Student: The target is a SPOR domain-containing protein from Desulfovibrionales: MHEKEAAGPGWWVLAQGGVLDESDFTAREAAREALLERVRRAGILVGENVWVWDLSGRAQLVLTTLPTLERARKLAQRLREKGLAIVVRREMPEGPTRR

The starting nanobody, numbered sequentially along its chain, is: EVQLVESGGGLVQPGGSLRLSCAASGRIYSFGAMGWYRQAPGKGRELVAGITLLLEETGYADSVKGRFTISRDNAKNTLYLQMNSLRPEDTAVYYCAFARRLFDISRPENYDYWGQGTLVTVSS

The predicted pose of the binder on its target:
Amino acid sequence: MHEKEAAGPGWWVLAQGGVLDESDFTAREAAREALLERVRRAGILVGENVWVWDLSGRAQLVLTTLPTLERARKLAQRLREKGLAIVVRREMPEGPTRR
Amino acid sequence: EVQLVESGGGLVQPGGSLRLSCAASGRIYSFGAMGWYRQAPGKGRELVAGITLLLEETGYADSVKGRFTISRDNAKNTLYLQMNSLRPEDTAVYYCAFARRLFDISRPENYDYWGQGTLVTVSS
Repeated sequence: MHEKEAAGPGWWVLAQGGVLDESDFTAREAAREALLERVRRAGILVGENVWVWDLSGRAQLVLTTLPTLERARKLAQRLREKGLAIVVRREMPEGPTRR
Repeated sequence: EVQLVESGGGLVQPGGSLRLSCAASGRIYSFGAMGWYRQAPGKGRELVAGITLLLEETGYADSVKGRFTISRDNAKNTLYLQMNSLRPEDTAVYYCAFARRLFDISRPENYDYWGQGTLVTVSS
């Protein structure tokens, strides 16, 4: 086995959920909980909940980080087959949810 | 936490076969990996074979390619190592290990959980 931890940023595999209402903390919590439930129903267990917030305004959970785009895309295809909406993107310093 | 229990080691003649098992229990993280390491007396641990949990991608040390096969029974959370065409240099304690994340899993320090080991002796 020759997988190696990449130096610097990797590729996020994100589960994407519904739009976050920036003006309503309770509604944002509900959107994130709904996404967590979808992830659990797909049979996926993650270690920690790491949220990404970007200009899409959607709930986005980091499922894992991979060192190459090719591996991230392969995993994304498998996860989409399990019914999850998946976004692959370069890991960014913006990380956790702001609200 | 993950617990790992190995079994299936023993004494075998050169050219023989053994199948190692590792029962995993606890929180089996979906994006992790499992691996077999071995350690001969007076030597460091070396990776033998590994498998990623979700995609089931396998990798092997060059010294065992074509002779050993790693596999997993997802329903039982059990990892296997089928060892064929065994040689005296395969003699070692074999360890099952679990990494929670797919970082550099060729390095033993990246594995979070380890089993107790099972001895394989290949001798005439």

Tutor: All structures and binding changes here come from computer prediction, not from laboratory measurement.

Student: What does R27V+F31I do in the first trial?

Tutor: It is disfavored by the calculation. In the starting nanobody's CDR1, R27 rests on target L45, while F31 sits among target I44, V46, L63, T64, L75 and L79. That largely hydrophobic patch joins a loop, a strand and a helix, and isoleucine may cover it less well than a ring. The variant has no reliable placement, though, and either mutation could be responsible.

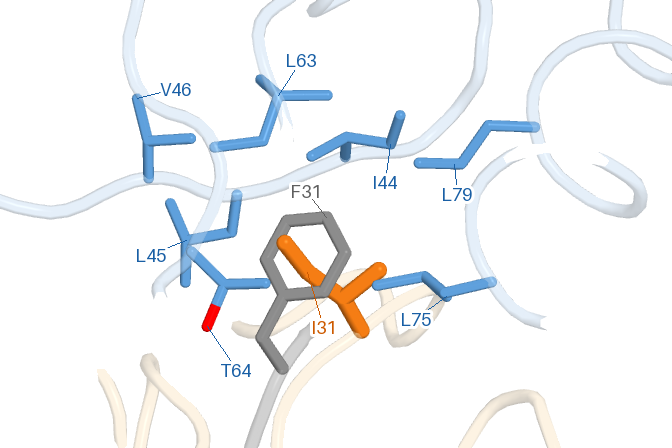
F31I is shown with target I44, V46, L63 and L75, with the old side chain gray, the new one orange and target residues blue. Throughout, dashed lines are the polar contacts of just the one model drawn; the description keeps to bonds found in a majority of the models.

Student: How about S30Q+F103L?

Tutor: Predicted binding is weaker. Binder S30 lies against target I44 and hydrogen-bonds to the backbone of L45, including a backbone-to-backbone bond. Glutamine may be too long for that close approach. F103, in CDR3, only grazes target E3, but the variant's pose is too uncertain to separate the mutations.

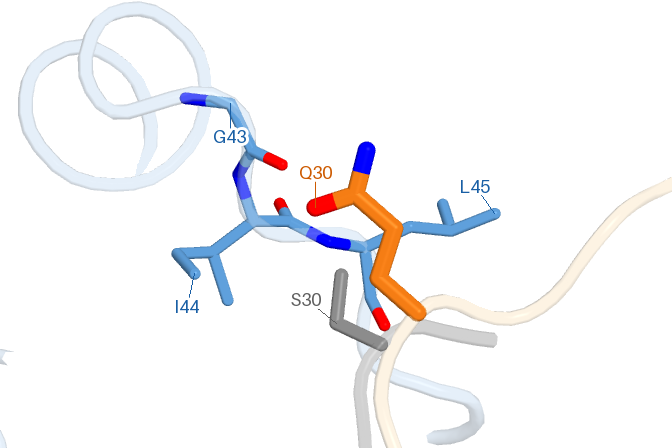
S30Q is shown near target G43, I44 and L45, with the variant laid onto the earlier pose.

Student: And F31W+R101E?

Tutor: The pair is predicted to be damaging, and no dependable pose emerges. Tryptophan enlarges the ring in the hydrophobic patch and might crowd it. R101 in CDR3 has no consistent target contact, although reversing its charge could matter indirectly.

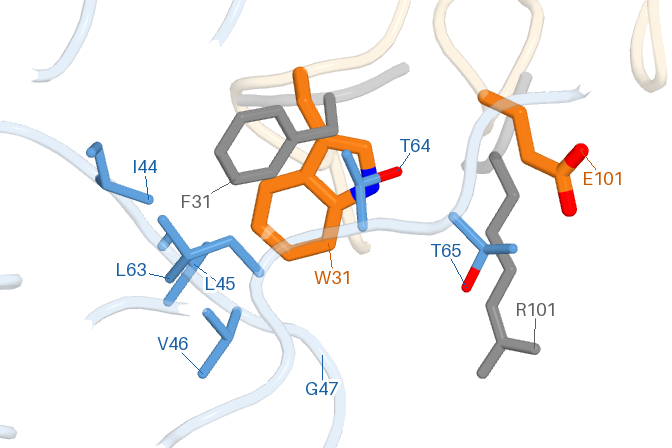
F31W+R101E is shown with target I44, V46, L63 and T64.

Student: What happens with F31L+D104N?

Tutor: The calculation disfavors it and cannot place the binder with confidence. Leucine keeps position 31 hydrophobic but gives up the flat ring. Since D104 in CDR3 makes no lasting target contact, F31L is the likelier cause.

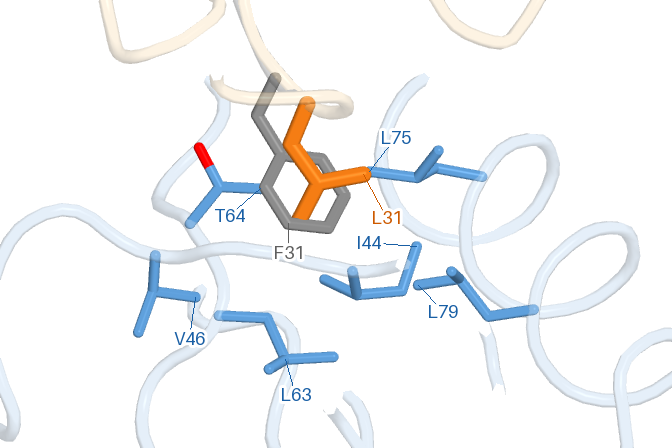
F31L is shown with target I44, V46, L63 and L75.

Student: What comes of I28L+S30Q?

Tutor: Weaker predicted binding, with an unresolved pose. Binder I28 only brushes target L45, and leucine is a modest change. Both trials containing S30Q lose ground, which suggests that glutamine disturbs the hydrogen bonding to the target's loop.

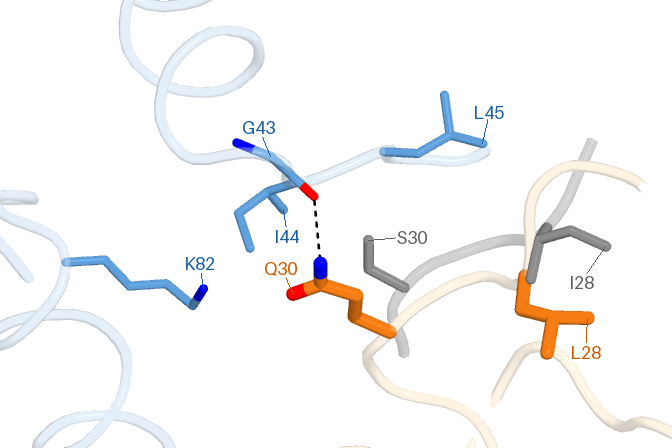
I28L+S30Q is shown near target G43, I44, L45 and K82.

Student: How does I105S+S106P fare?

Tutor: It is predicted to be tolerated, scoring about level with the running best. Neither CDR3 position holds a consistent target contact before or after, which may explain why even proline makes little difference. The starting design remains the running best.

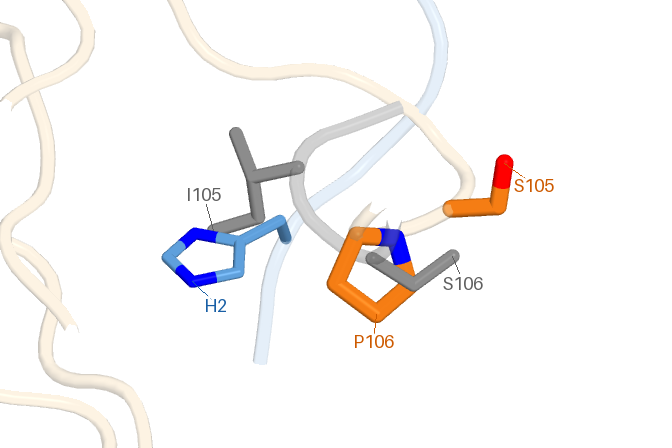
I105S+S106P is shown near target H2, with the old binder laid onto the new pose.

Student: What about F31I+I105R?

Tutor: This is disfavored, and the binder's placement becomes unclear. I105 has no regular contact to lose, so suspicion falls on removing the F31 ring from the hydrophobic patch, though the added charge could contribute.

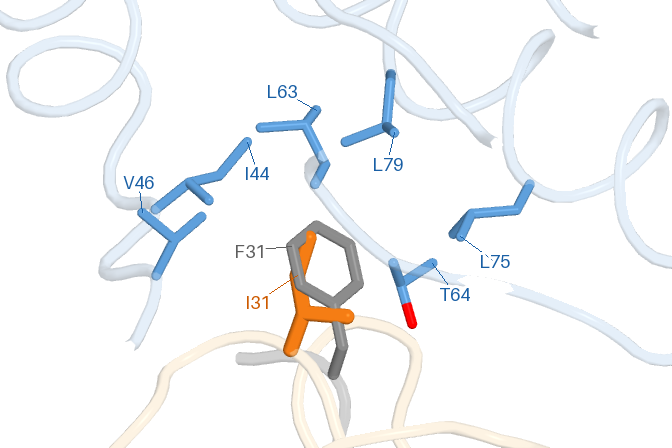
F31I is shown with target I44, V46, L75 and L79.

Student: And S30T+L55M?

Tutor: Predicted binding is stronger, and this becomes the running best. T30 keeps serine's contact with target I44 and its hydrogen bonds to L45, preserving the hydroxyl while adding only a methyl group. In CDR2, M55 lies along target helix residues K74, L75 and R78, as leucine does. Elsewhere, binder F103 gains contact with target G10, L66 and P67, while binder L54 loses L75. The gain may come from a small resettling of the interface, but neither mutation can be credited alone.

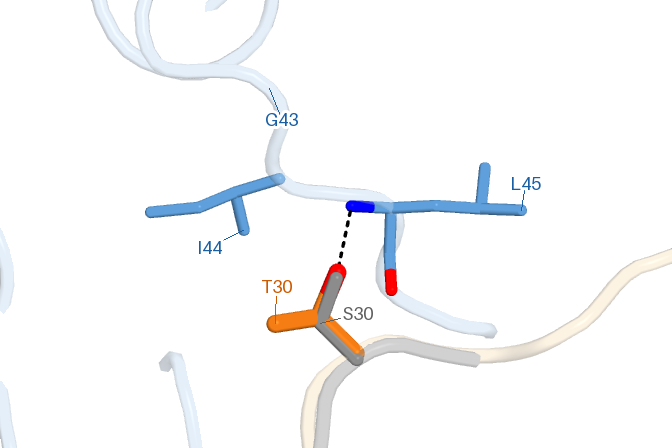
S30T is shown with target G43, I44 and L45.

Student: On that background, what does R27S+F31I do?

Tutor: It is strongly disfavored, with no trustworthy pose. Serine lacks the long arginine chain that rests on target L45, and isoleucine again replaces the ring in the hydrophobic patch. F31I has now accompanied a loss with three different partners.

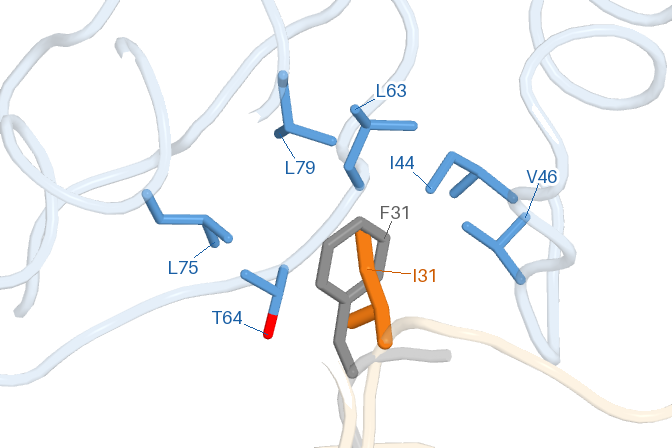
F31I is shown with target I44, L63, T64 and L79.

Student: What is the outcome for Y29F+I105S?

Tutor: Predicted binding is much weaker, and the pose is uncertain. Binder Y29 lies across target L45, V46 and G47, and phenylalanine removes only its hydroxyl. I105S is part of the earlier tolerated pair, but in this running best I105 contacts target M1. Either loss could matter, and the contacts do not explain so large a drop.

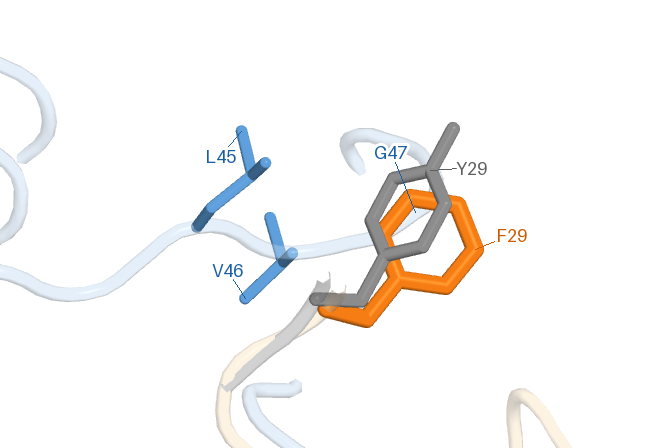
Y29F is shown with target L45, V46 and G47.

Student: And Y29D+D104N?

Tutor: The calculation disfavors it, although a pose survives. Binder D29 trades the tyrosine's broad contact for a hydrogen bond to the backbone of target G47, and binder R27 gains one to the backbone of V46. Binder D104 sits near the like-charged target E5, whereas neutral N104 just skims E3 and K4. The new bonds and relieved repulsion apparently do not make up for the lost packing.

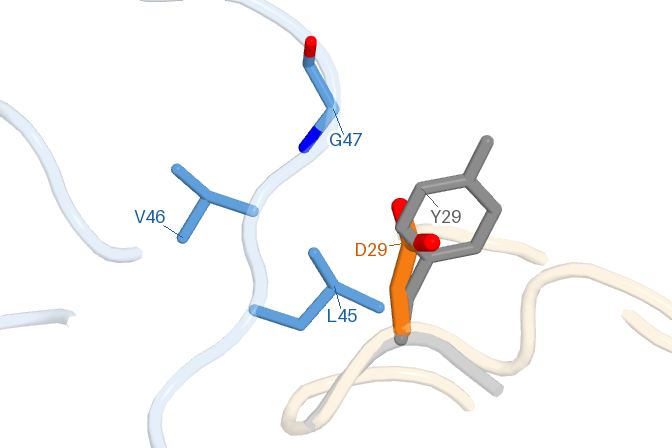
Y29D is shown with target L45, V46 and G47.

Student: How does R27G+D104S turn out?

Tutor: It is predicted to be very damaging, leaving the binder without a clear placement. Glycine removes the side chain lying on target L45 and may loosen CDR1. Serine at 104 removes the charge near target E5, which would seem helpful, so R27G is the more plausible cause.

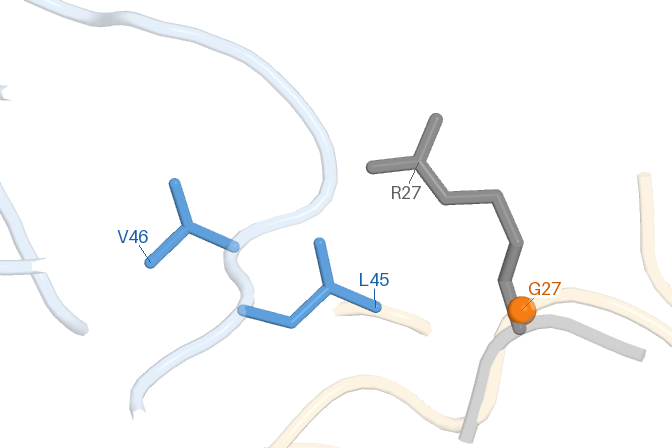
R27G is shown with target L45 and V46.

Student: What about M55W+E57M?

Tutor: Predicted binding falls sharply, and no reliable pose remains. Binder M55 is flexible and follows the target helix at K74, L75 and R78, where a rigid tryptophan may not fit. Binder E57 forms a salt bridge with target R71, which methionine cannot make. Both mutations could contribute.

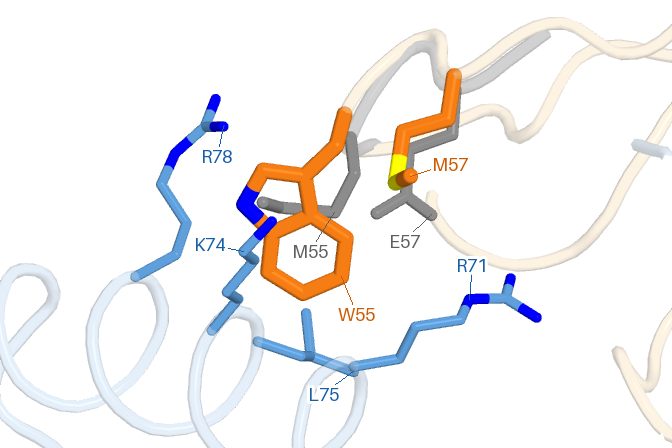
M55W+E57M is shown near target R71, K74, L75 and R78, with the variant laid onto the earlier pose.

Student: And F31Y+G59A?

Tutor: The calculation strongly disfavors the pair and gives no firm placement. Tyrosine keeps the ring but brings a hydroxyl into the hydrophobic patch, where burial without a partner would be costly. G59 in CDR2 has only marginal contact with target M1, though replacing a glycine can alter a loop.

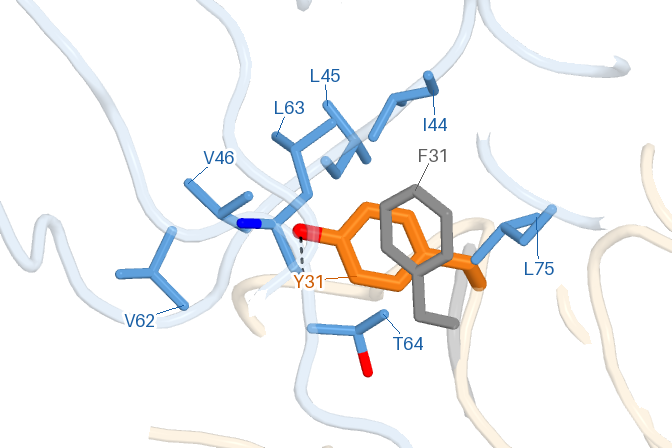
F31Y is shown with target I44, V46, L63 and L75.

Student: What does L54F+G59S give?

Tutor: It is predicted to be advantageous and becomes the running best. Binder L54 leans on target R78, whereas F54 reaches L75, R78, L79 and K82. A broad ring suits this helix face, with its leucines and the long nonpolar stems of its basic residues. S59 only grazes target M1, as glycine does, so F54 is the probable source of the gain, though it is not tested alone.

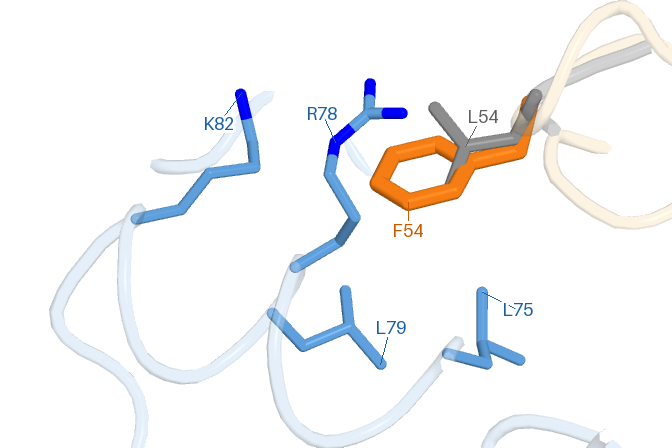
L54F is shown with target L75, R78, L79 and K82.

Student: What happens with F103W+N110D?

Tutor: This is favored by the calculation and is carried forward. Binder F103 now rests on target T65, L66 and P67. W103 keeps those contacts and also reaches A7 and G10, in a loop near the target's N-terminus. The larger ring seems to bridge the two regions. Position 110 has no consistent target contact either way, although an indirect effect is possible.

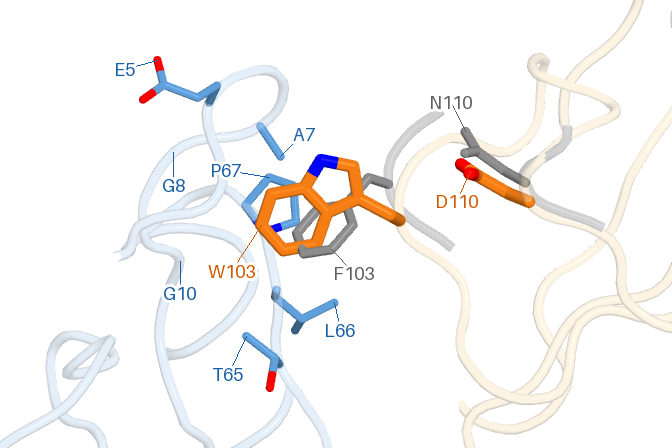
F103W+N110D is shown with target A7, G10, T65, L66 and P67.

Student: And F31V+W103N?

Tutor: Predicted binding is far weaker, and the binder cannot be placed reliably. Valine is probably too small to span the patch that F31 covers, while the small, polar asparagine cannot match tryptophan's surface against target L66 and P67. Two aromatic contacts change together, so their costs cannot be separated.

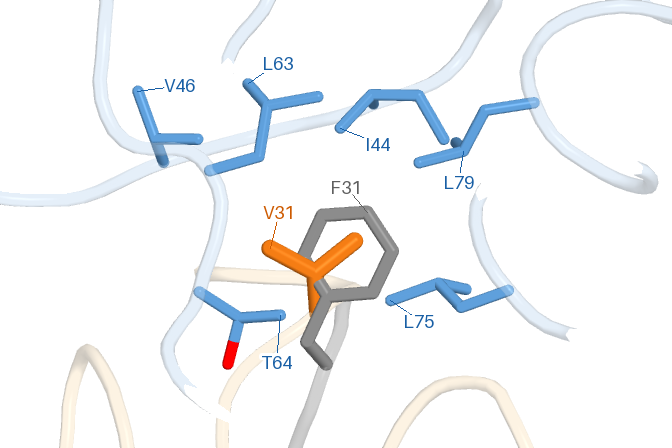
F31V is shown with target I44, V46, L63 and L75.

Student: How about F31W+L102V?

Tutor: It is predicted to be very damaging, though it retains a pose. Binder W31 keeps most of the patch and hydrogen-bonds to the backbone of target L63, but loses V46. Binder Y29 loses target L45 and V46, and binder W103 loses G10. The faint contacts of binder L102 with target T65, L66 and R71 disappear with valine, while binder R101 gains a hydrogen bond to the T65 backbone. Tryptophan may fit only by displacing its neighbors, though L102V could share the blame.

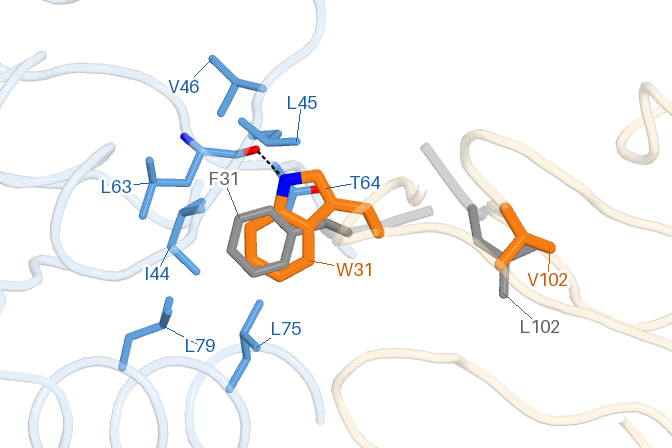
F31W+L102V is shown with target I44, L45, V46, L63 and L75.

Student: Which design is best overall?

Tutor: The one carrying S30T+L54F+L55M+G59S+F103W+N110D. Its predicted binding is much stronger than the starting design's, and its modelled interface is moderately confident. Its sequence is: EVQLVESGGGLVQPGGSLRLSCAASGRIYTFGAMGWYRQAPGKGRELVAGITLFMEETSYADSVKGRFTISRDNAKNTLYLQMNSLRPEDTAVYYCAFARRLWDISRPEDYDYWGQGTLVTVSS

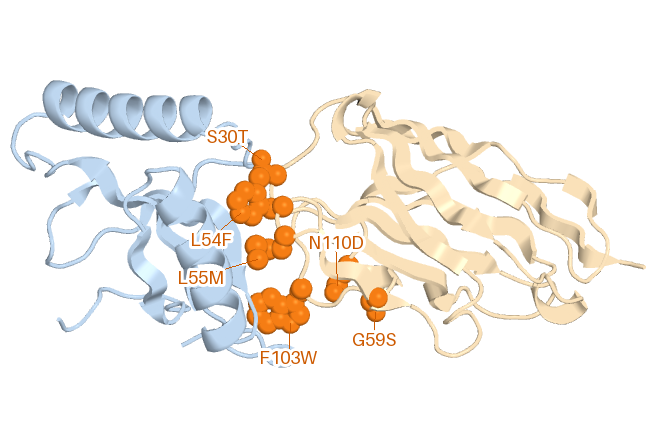
The final complex is shown with the target pale blue, the binder pale orange and the side chains that differ from the start as orange spheres.

Student: So what does this target want from a binder?

Tutor: The predictions favor phenylalanine at binder position 31, in the hydrophobic patch around target I44, V46, L63, L75 and L79. Every variant with a smaller, larger or more polar residue there is disfavored, though each has a second mutation. Along the target's loop at I44 to G47, they favor the long R27, the aromatic Y29 and a small hydroxyl side chain at 30 that bonds to the L45 backbone.

Against the target helix, the calculation favors a ring at binder position 54 and a flexible hydrophobic chain at 55. Keeping E57 is cautious, although its salt bridge is not among the final design's main contacts. At binder position 103, a large aromatic spanning target A7, G10 and T65 to P67 is preferred.

The predictions argue against shortening binder R27, putting glutamine at 30, combining bulk at 55 with loss of the charge at 57, or giving up close packing for extra hydrogen bonds.